The target, an ATP-grasp domain-containing protein from Hyphomicrobiales, had this sequence: MLFGPLDFDFLYAIHSHAIFDGHELLTPAIAAYRGVPCLGASAPTRAISEDKVLAKQVAVSAGLDVAGHQIISSSDVDRNGFHLPGSWILKPRGGIASDAVIKVDSEADWPGALTAISDPRHEGRDFIAEEFVPGLNLTVPVVEGFPPGSLTVFQETGRPGDNVLTNEGKRGLNNTYTSAPYDGPGAKEALKATADMAAQVSPFDYARFDFRYDPATRRTVFIEVNIACNMAPASAVYRAAALHGIKYEELVAHVLTYSFRRQRKGPKASPKPASTPSKAHADRTPRAL

The starting design was a 63-residue minibinder: MEIRKFSDDVSIVLDSDGDNAVLVDDGGIVVFGKLLEVGENYVLVKFKDPEDGEYYKMLILIL

Predicted structure:
């Protein structure tokens, strides 16, 4: 279908199953190659958001605070010599984040954790050991093209580090987590950090930016950006819009229309580049496919 | 109102006004528009851009 005649103007790809790491990059990349608008972030932005090391590097370059972390190869781990003081989270560097998340609460937990990531199903995968930052889970949903100042910080409970509930919690099928607007300590920092990180990965149409706020150290630590995040009526994205009197149909119409307009080649407007690009980027008309 | 399922997590709701909805696992977007075509792994809908008043075709591809 995507390599045949284009008898459509706009693409929305739903990825129900991850067949391989980076599967979600393929459709946006093909759409870009064919010059067809595709809902959501481009393949480069998806690649950054799916790689926990790259996302942290971009966040640091934007002035965000991130957890201390080390890359661990599942095949290269010395089970007897590797340990770190304190609390850590082991998780895959890329792909579906919740399928192998392991908490390490003390040095005694390291041998078991290293054995778990050495499982043959993880052959060739990189992991990260990420410093566990205690405190509040904050999330900031963003819908591009909404008026300035419309962002809301939510405090969530029953989320990060819970790898048994993560897939069901993210889908809302077994929703034990709660989410409420939050304006306490760390909220202003989360809003600023969201704006700074969003500028690096824009356009994405909609996303959710996740933070941990540690009241003991007063650190607001960037955890991840979730592009193609939950957009169902129960989602934080819709709940933020509803605080401003926006109905769900209006939110969806905005997201679809904003995404289509920013990408379409039509009589009414290609967005101009924000800077003086190379000659290849100065062409405001997409190449015919 | 008719419900069509593509998988346990992806379906279309058809109503008497010709509006459509797609509910997806992981909380995908519920799409509103007029149904043009349904295939094995895709839906084609017609939507109106309110800025120019023109109709466009959106392919919803289910992978």
């Amino acid at each position: 279908m995507l390599f045949g005649p284009l008898d459509f103007d706009f693409l929305y790809a739903i990825h129900s199953h991850a067949i391989f790491d980076g599967h979600e990059l393929l459709t946006p990349a093909i759409a870009a190659y064919r010059g067809v608008p595709c809902l959501g972030a481009s393949a480069p932005t998806r690649a950054i958001s799916e790689d926990k090391v790259l996302a942290k590097q971009v966040a640091v370059s934007a002035g965000l605070d991130v957890a201390g972390h080390q890359i661990i190869s599942s095949s290269d781990v010395d089970r007897n010599g590797f340990h770190l003081p304190g609390s850590w989270i082991l998780k895959p560097r890329g792909g579906i984040a919740s399928d192998a998340v392991i908490k390490v609460d003390s040095e005694a937990d390291w041998p078991g954790a290293l054995t778990a990531i050495s499982d043959p199903r993880h052959e060739g995968r990189d992991f990260i050991a990420e410093e566990f930052v205690p405190g509040l889970n904050l999330t900031v949903p963003v819908v591009e093209g909404f008026p300035p100042g419309s962002l809301t910080v939510f405090q969530e409970t029953g989320r990060p580090g819970d790898n048994v509930l993560t897939n069901e919690g993210k889908r809302g099928l077994n929703n034990t987590y709660t989410s409420a607007p939050y304006d306490g300590p760390g909220a202003k920092e989360a809003l600023k950090a969201t704006a700074d990180m969003a500028a690096q990965v824009s356009p994405f149409d909609y996303a959710r930016f996740d933070f941990r706020y540690d009241p003991a150290t007063r650190r607001t630590v960037f955890i991840e950006v979730n592009i193609a995040c939950n957009m169902a009526p129960a989602s934080a994205v819709y709940r933020a819009a509803a605080l401003h009197g926006i109905k769900y149909e209006e939110l969806v119409a905005h997201v679809l229309t904003y995404s289509f307009r920013r990408q379409r080649k039509g009589p009414k407007a290609s967005p101009k580049p924000a800077s003086t690009p190379s000659k290849a980027h100065a062409d405001r008309t997409p190449r015919a496919l | 109102m008719e419900i069509r399922k593509f998988s346990d997590d992806v379906s279309i709701v058809l109503d008497s006004d010709g509006d459509n909805a797609v509910l997806v696992d992981d909380g995908g977007i519920v799409v509103f528009g007029k149904l043009l075509e349904v295939g094995e792994n895709y839906v084609l809908v017609k939507f109106k851009d309110p800025e120019d008043g023109e109709y466009y075709k959106m392919l919803i591809l289910i992978l």

The site comprised an exposed target strand around F10 to I14, a helix spanning Y248 to R261, and nearby loops. The binder's last strand, from K57 onward, paired with the target strand through backbone hydrogen bonds. Its loop from G27 to V31 lay against the target's Y12, M231 and Y248, while binder D49 and D52 met target arginines. All structures and binding outcomes described here were predicted by computation, and none was measured. Each design was made from the best one so far, called the parent sequence. Substitutions always refer to the binder, and the residues they contact belong to the target.

The first design carried F32Y/D49Q. F32 had rested against the target's Y248 and E249, and D49 had formed salt bridges with R261 and R264. Set against the parent sequence, its predicted binding was indistinguishable, and it was not kept. Y32 preserved the ring's contacts, while Q49 hydrogen-bonded to T257 and touched F260, perhaps making up for the lost charge pairs.

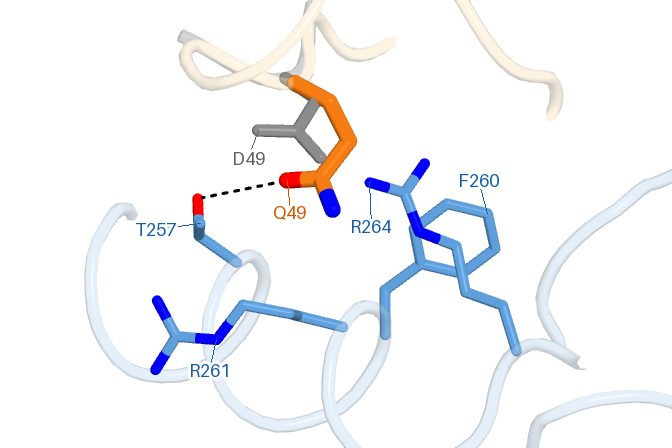
D49Q is shown with the old side chain in gray, the new one in orange, and target residues T257, F260, R261 and R264 in blue. Each close-up shows one of several predicted models, with close polar atoms joined by dashes; some don't hold up in repeat predictions, and the text doesn't count them.

F32M/D52V/K57N replaced the same ring and two charged residues, D52 paired with the target's R264 and K57 with its D7. Following these substitutions, the modelled complex was less stable. M32 and V52 only grazed the target, and N57 retained the backbone hydrogen bonds but not the salt bridge. Any of these losses could have contributed.

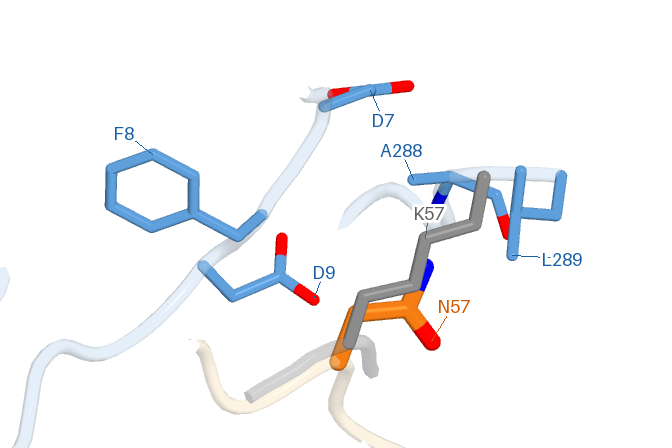
K57N is shown with target residues D7, F8 and D9.

In I29L/V30H/E51K, I29 had nestled among the target's Y12, Y206, M231 and V252, V30 had touched Y248, and E51 had lain against R261. The combination enhanced predicted affinity and became the parent sequence. L29 kept most of its hydrophobic neighbors, K51 still touched R261, and H30 reached P233 while maintaining the backbone hydrogen bond to Y248. The larger ring plausibly covered more surface, although its effect was not isolated.

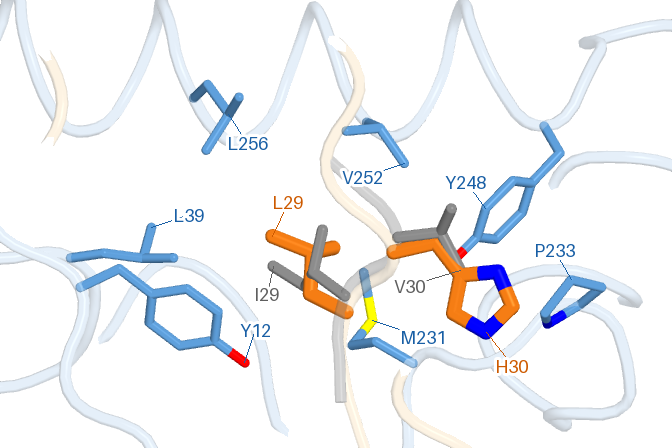
I29L and V30H are shown with target residues Y12, M231, P233, Y248 and V252.

Y42G/K57F/M58W altered Y42, which had touched the target's M1, the D7 partner K57, and M58, which had contacted F10, Y12 and L256. Relative to the parent sequence, predicted binding was far weaker. G42 had almost no contact, F57 could form no salt bridge, and W58 lost Y12. Tryptophan may have been too bulky here, and glycine may have destabilized the binder's strand.

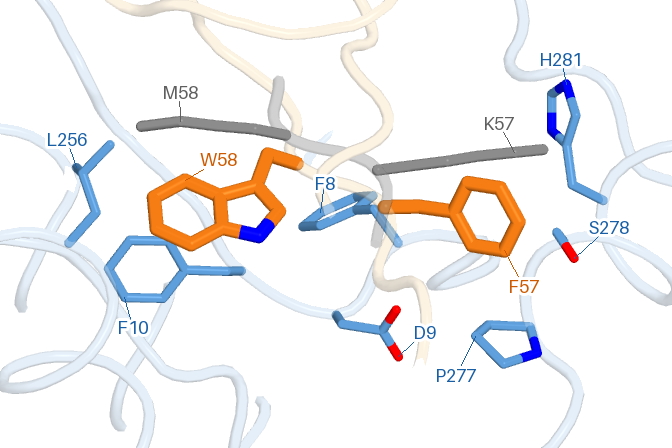
K57F and M58W are shown with target residues F8, D9, F10 and L256.

The next design was L29E/K51R/L63M. L29 had sat against the target's Y12, M231 and V252, K51 against R261, and L63 against H15. The effect was to weaken predicted binding greatly. R51 and M63 kept their predecessors' contacts, but E29 left the hydrophobic pocket and lost the backbone hydrogen bond to Y12. The cost of burying a carboxylate was the likeliest explanation.

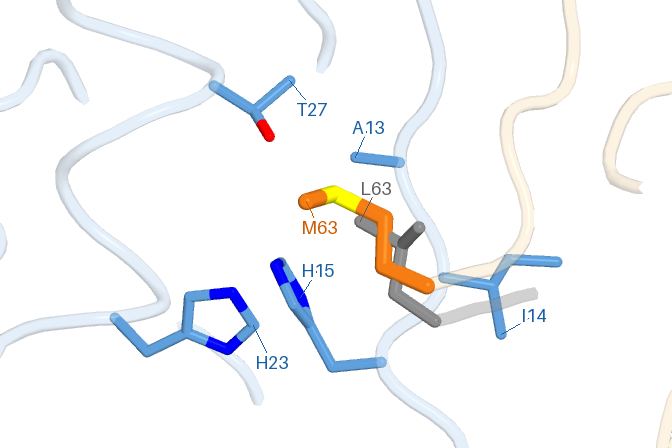
L63M is shown with target residues A13, I14 and H15.

L23A/L29Q changed the same pocket residue along with L23, which had only brushed the target's I14. Its computed binding proved far inferior to that of the parent sequence. A23 remained marginal, Q29 made only glancing contacts, and binder H30 lost its hydrogen bond to Y248. The pocket appeared to suit a neutral polar side chain as poorly as a charged one.

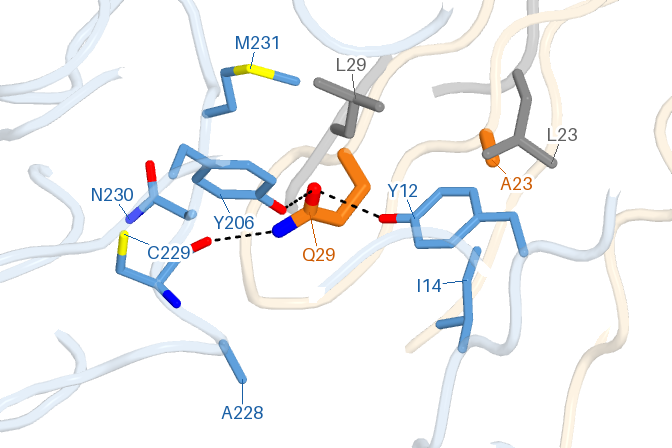
L29Q and L23A are shown with target residues Y12, I14, Y206 and M231.

L36I/M58I involved L36, which had no lasting target contact, and M58, which had lain on the target's F10, Y12 and L256. The resulting complex was predicted to be more stable, and this design became the parent sequence. I36 stayed clear of the target, I58 retained F10 and L256, and binder L29 gained L39 and Y206. Binder F47 now lay on A253 and L256 instead of F10 and F260. Isoleucine branches at its beta carbon and favors strands, so either substitution may have steadied the sheet.

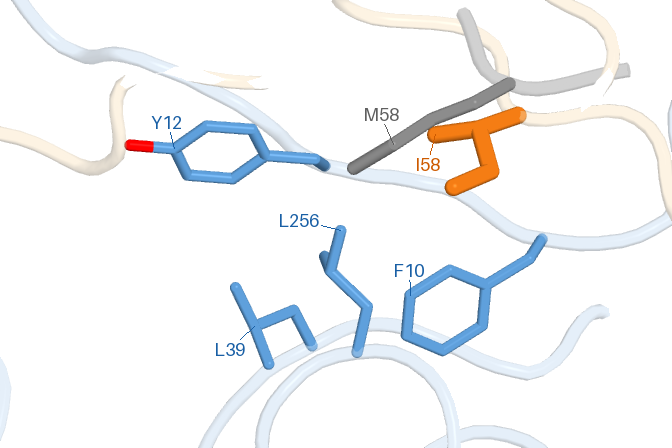
M58I is shown with target residues F10, Y12, L39 and L256.

In G27T/L29M, G27 had made a backbone hydrogen bond to the target's M231, and L29 had filled the pocket beside Y12. The pair reduced predicted affinity. T27 added a backbone bond to A232 and M29 remained in the pocket, but binder Y56 lost its hydrogen bonds to T257. The local contacts offered no clear explanation, though flexible methionine may have fitted less well than leucine.

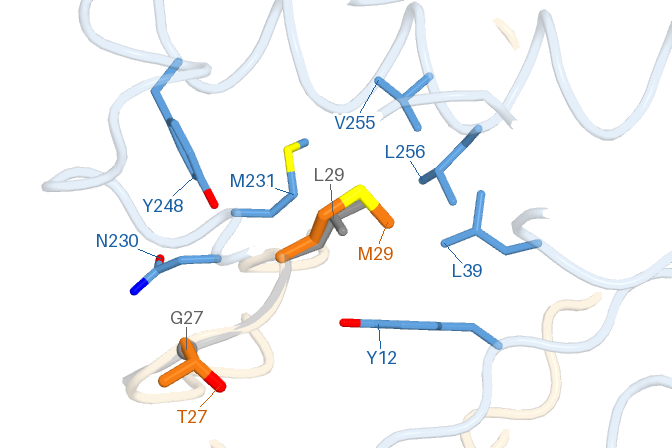
L29M and G27T are shown with target residues Y12, L39, M231, V255 and L256.

I12V/F47Y/D49N changed I12, which lay outside the interface, F47, which had rested on the target's A253 and L256, and D49, then paired with R261. Modelled binding was weaker than for the parent sequence. Y47 kept only L256, and N49 exchanged the salt bridge for a hydrogen bond to T257. Since an amide at position 49 had been tolerated earlier, the added hydroxyl or a change in the binder's core might also have been responsible.

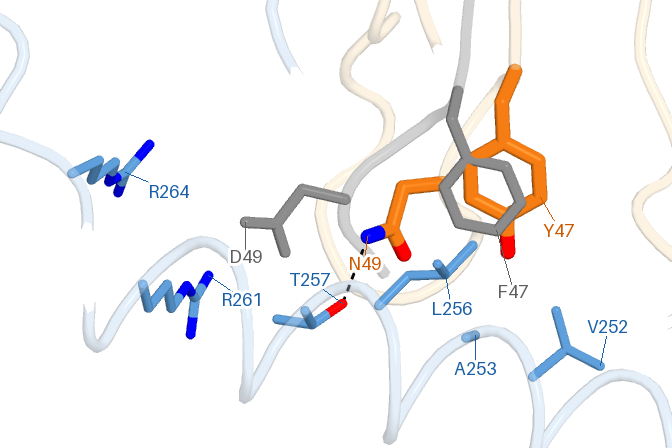
F47Y and D49N are shown with target residues A253, L256, T257 and R261.

V31K/L59F replaced V31, which had contacted the target's Y12 and L256, and L59, which had contacted L6, F8 and L11. These substitutions greatly weakened predicted binding. F59 preserved the strand pairing but lost L6, while K31 gave up both hydrophobic partners and scarcely reached E249. A charge on this nonpolar patch was probably the larger problem.

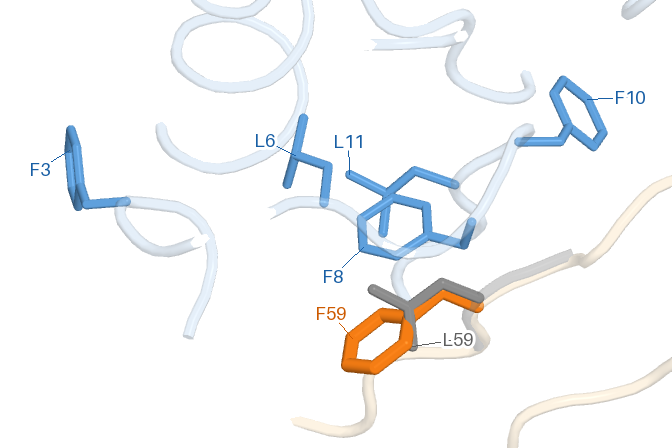
L59F is shown with target residues L6, F8, F10 and L11.

In H30F/F47W/D49Q, H30 had lain against the target's P233 and Y248, F47 against A253 and L256, and D49 against T257 and R261. Compared with the parent sequence, predicted binding was inferior. F30 reproduced the histidine's contacts, W47 shifted from A253 toward T257 and F260, and Q49 touched R261 without a salt bridge. The larger ring or the missing charge may have loosened the fit along the helix.

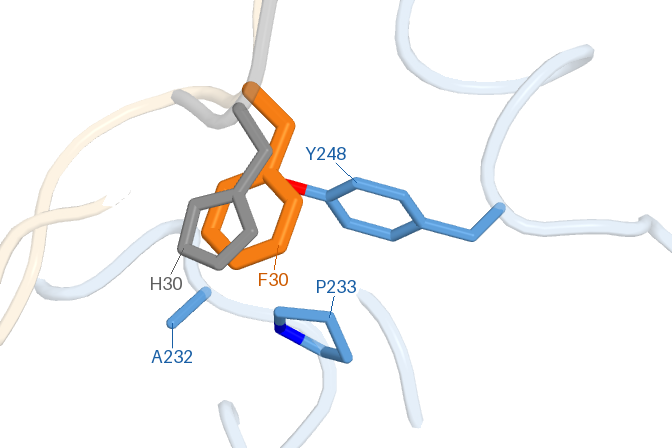
H30F is shown with target residues A232, P233 and Y248.

L23F/F47L exchanged L23, at the fringe of the target's Y12 and I14, and F47, on A253 and L256. The computed complex was less stable. F23 had no lasting target contact, and L47 kept only L256. Tyrosine, tryptophan and leucine at position 47 had all lost A253, suggesting that phenylalanine fitted best, although none was tested alone.

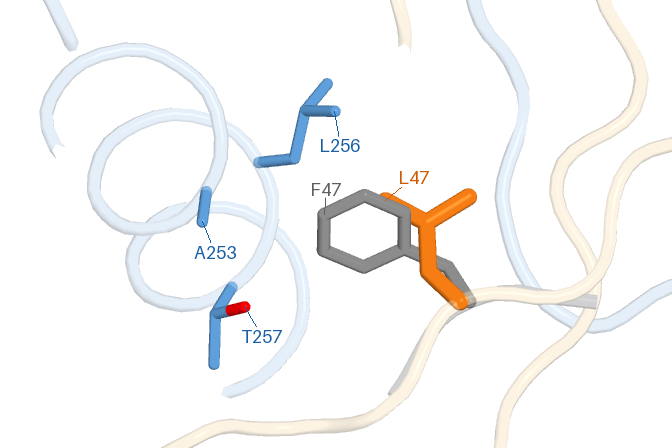
F47L is shown with target residues A253, L256 and T257.

F6L/D26K/G27E changed F6, which lay outside the interface, D26, which had grazed the target's N230 and A232, and G27, hydrogen-bonded to M231. The combination raised predicted affinity and became the parent sequence. E27 formed a salt bridge with R171 and added a backbone bond to A232. K26 lay against L173, though close to the like charge of R171, and binder L6 made no lasting contact. Because T27 had gained the same backbone bond in a design that fared worse, the new side-chain contacts were the more likely source of the improvement.

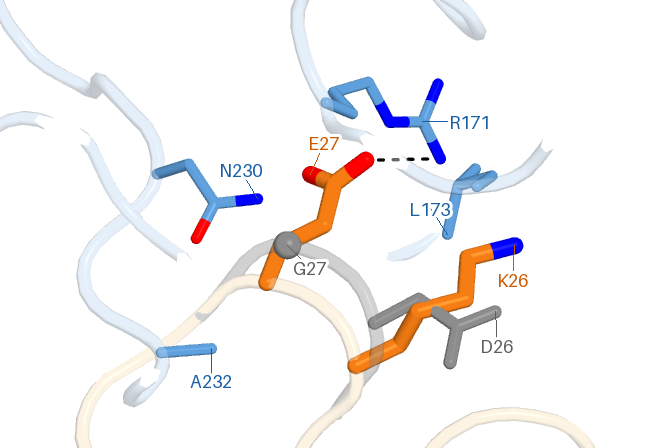
G27E and D26K are shown with target residues R171, L173, N230 and A232.

I58K/L61R altered the pairing strand, where I58 had contacted the target's F10 and L256, and L61 its F3 and L11. Predicted binding was far weaker than for the parent sequence, and the binder could not be placed reliably on the target. No new contacts could be assigned, but positive charges on these hydrophobic surfaces probably disfavored the pairing.

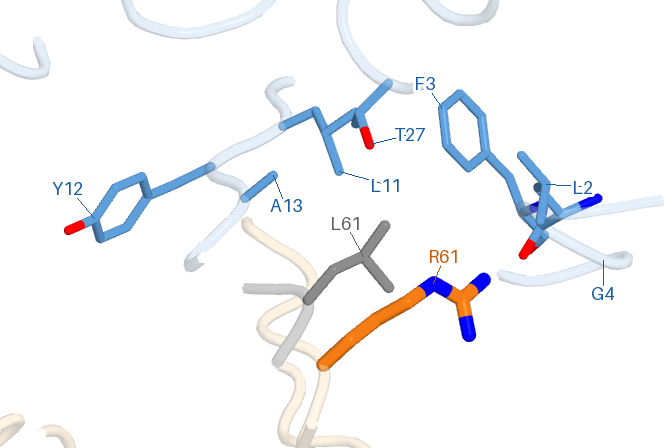
L61R is shown, with the variant overlaid on the earlier design's pose, beside target residues F3, L11, Y12 and A13.

The best design combined I29L/V30H/E51K, L36I/M58I and F6L/D26K/G27E. It had a confidently modelled interface and was predicted to bind far better than the starting design. Its sequence was: MEIRKLSDDVSIVLDSDGDNAVLVDKEGLHVFGKLIEVGENYVLVKFKDPKDGEYYKILILIL

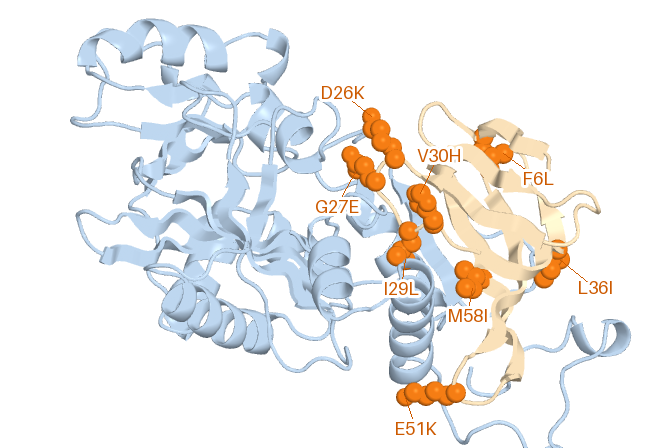
The whole final complex is shown with the target in pale blue, the binder in pale orange, and side chains that differ from the start as orange spheres.

The predictions favored a binder that paired its last strand with the target's, with hydrophobic side chains at binder positions 58 to 61, including isoleucine at 58 and leucine at 59 and 61. They also favored leucine at 29 and valine at 31 against the target's Y12 and L256, histidine at 30 beside P233 and Y248, and phenylalanine at 47 on the helix. Charge was best placed around this hydrophobic center, with binder E27 facing the target's R171, D49 and D52 facing R261, and K57 facing D7. The changes to avoid were polar or charged residues at 29, charges at 31, 58 or 61, and probably larger rings at 47, 58 or 59. Because substitutions were always made in groups, each of these preferences remained an inference.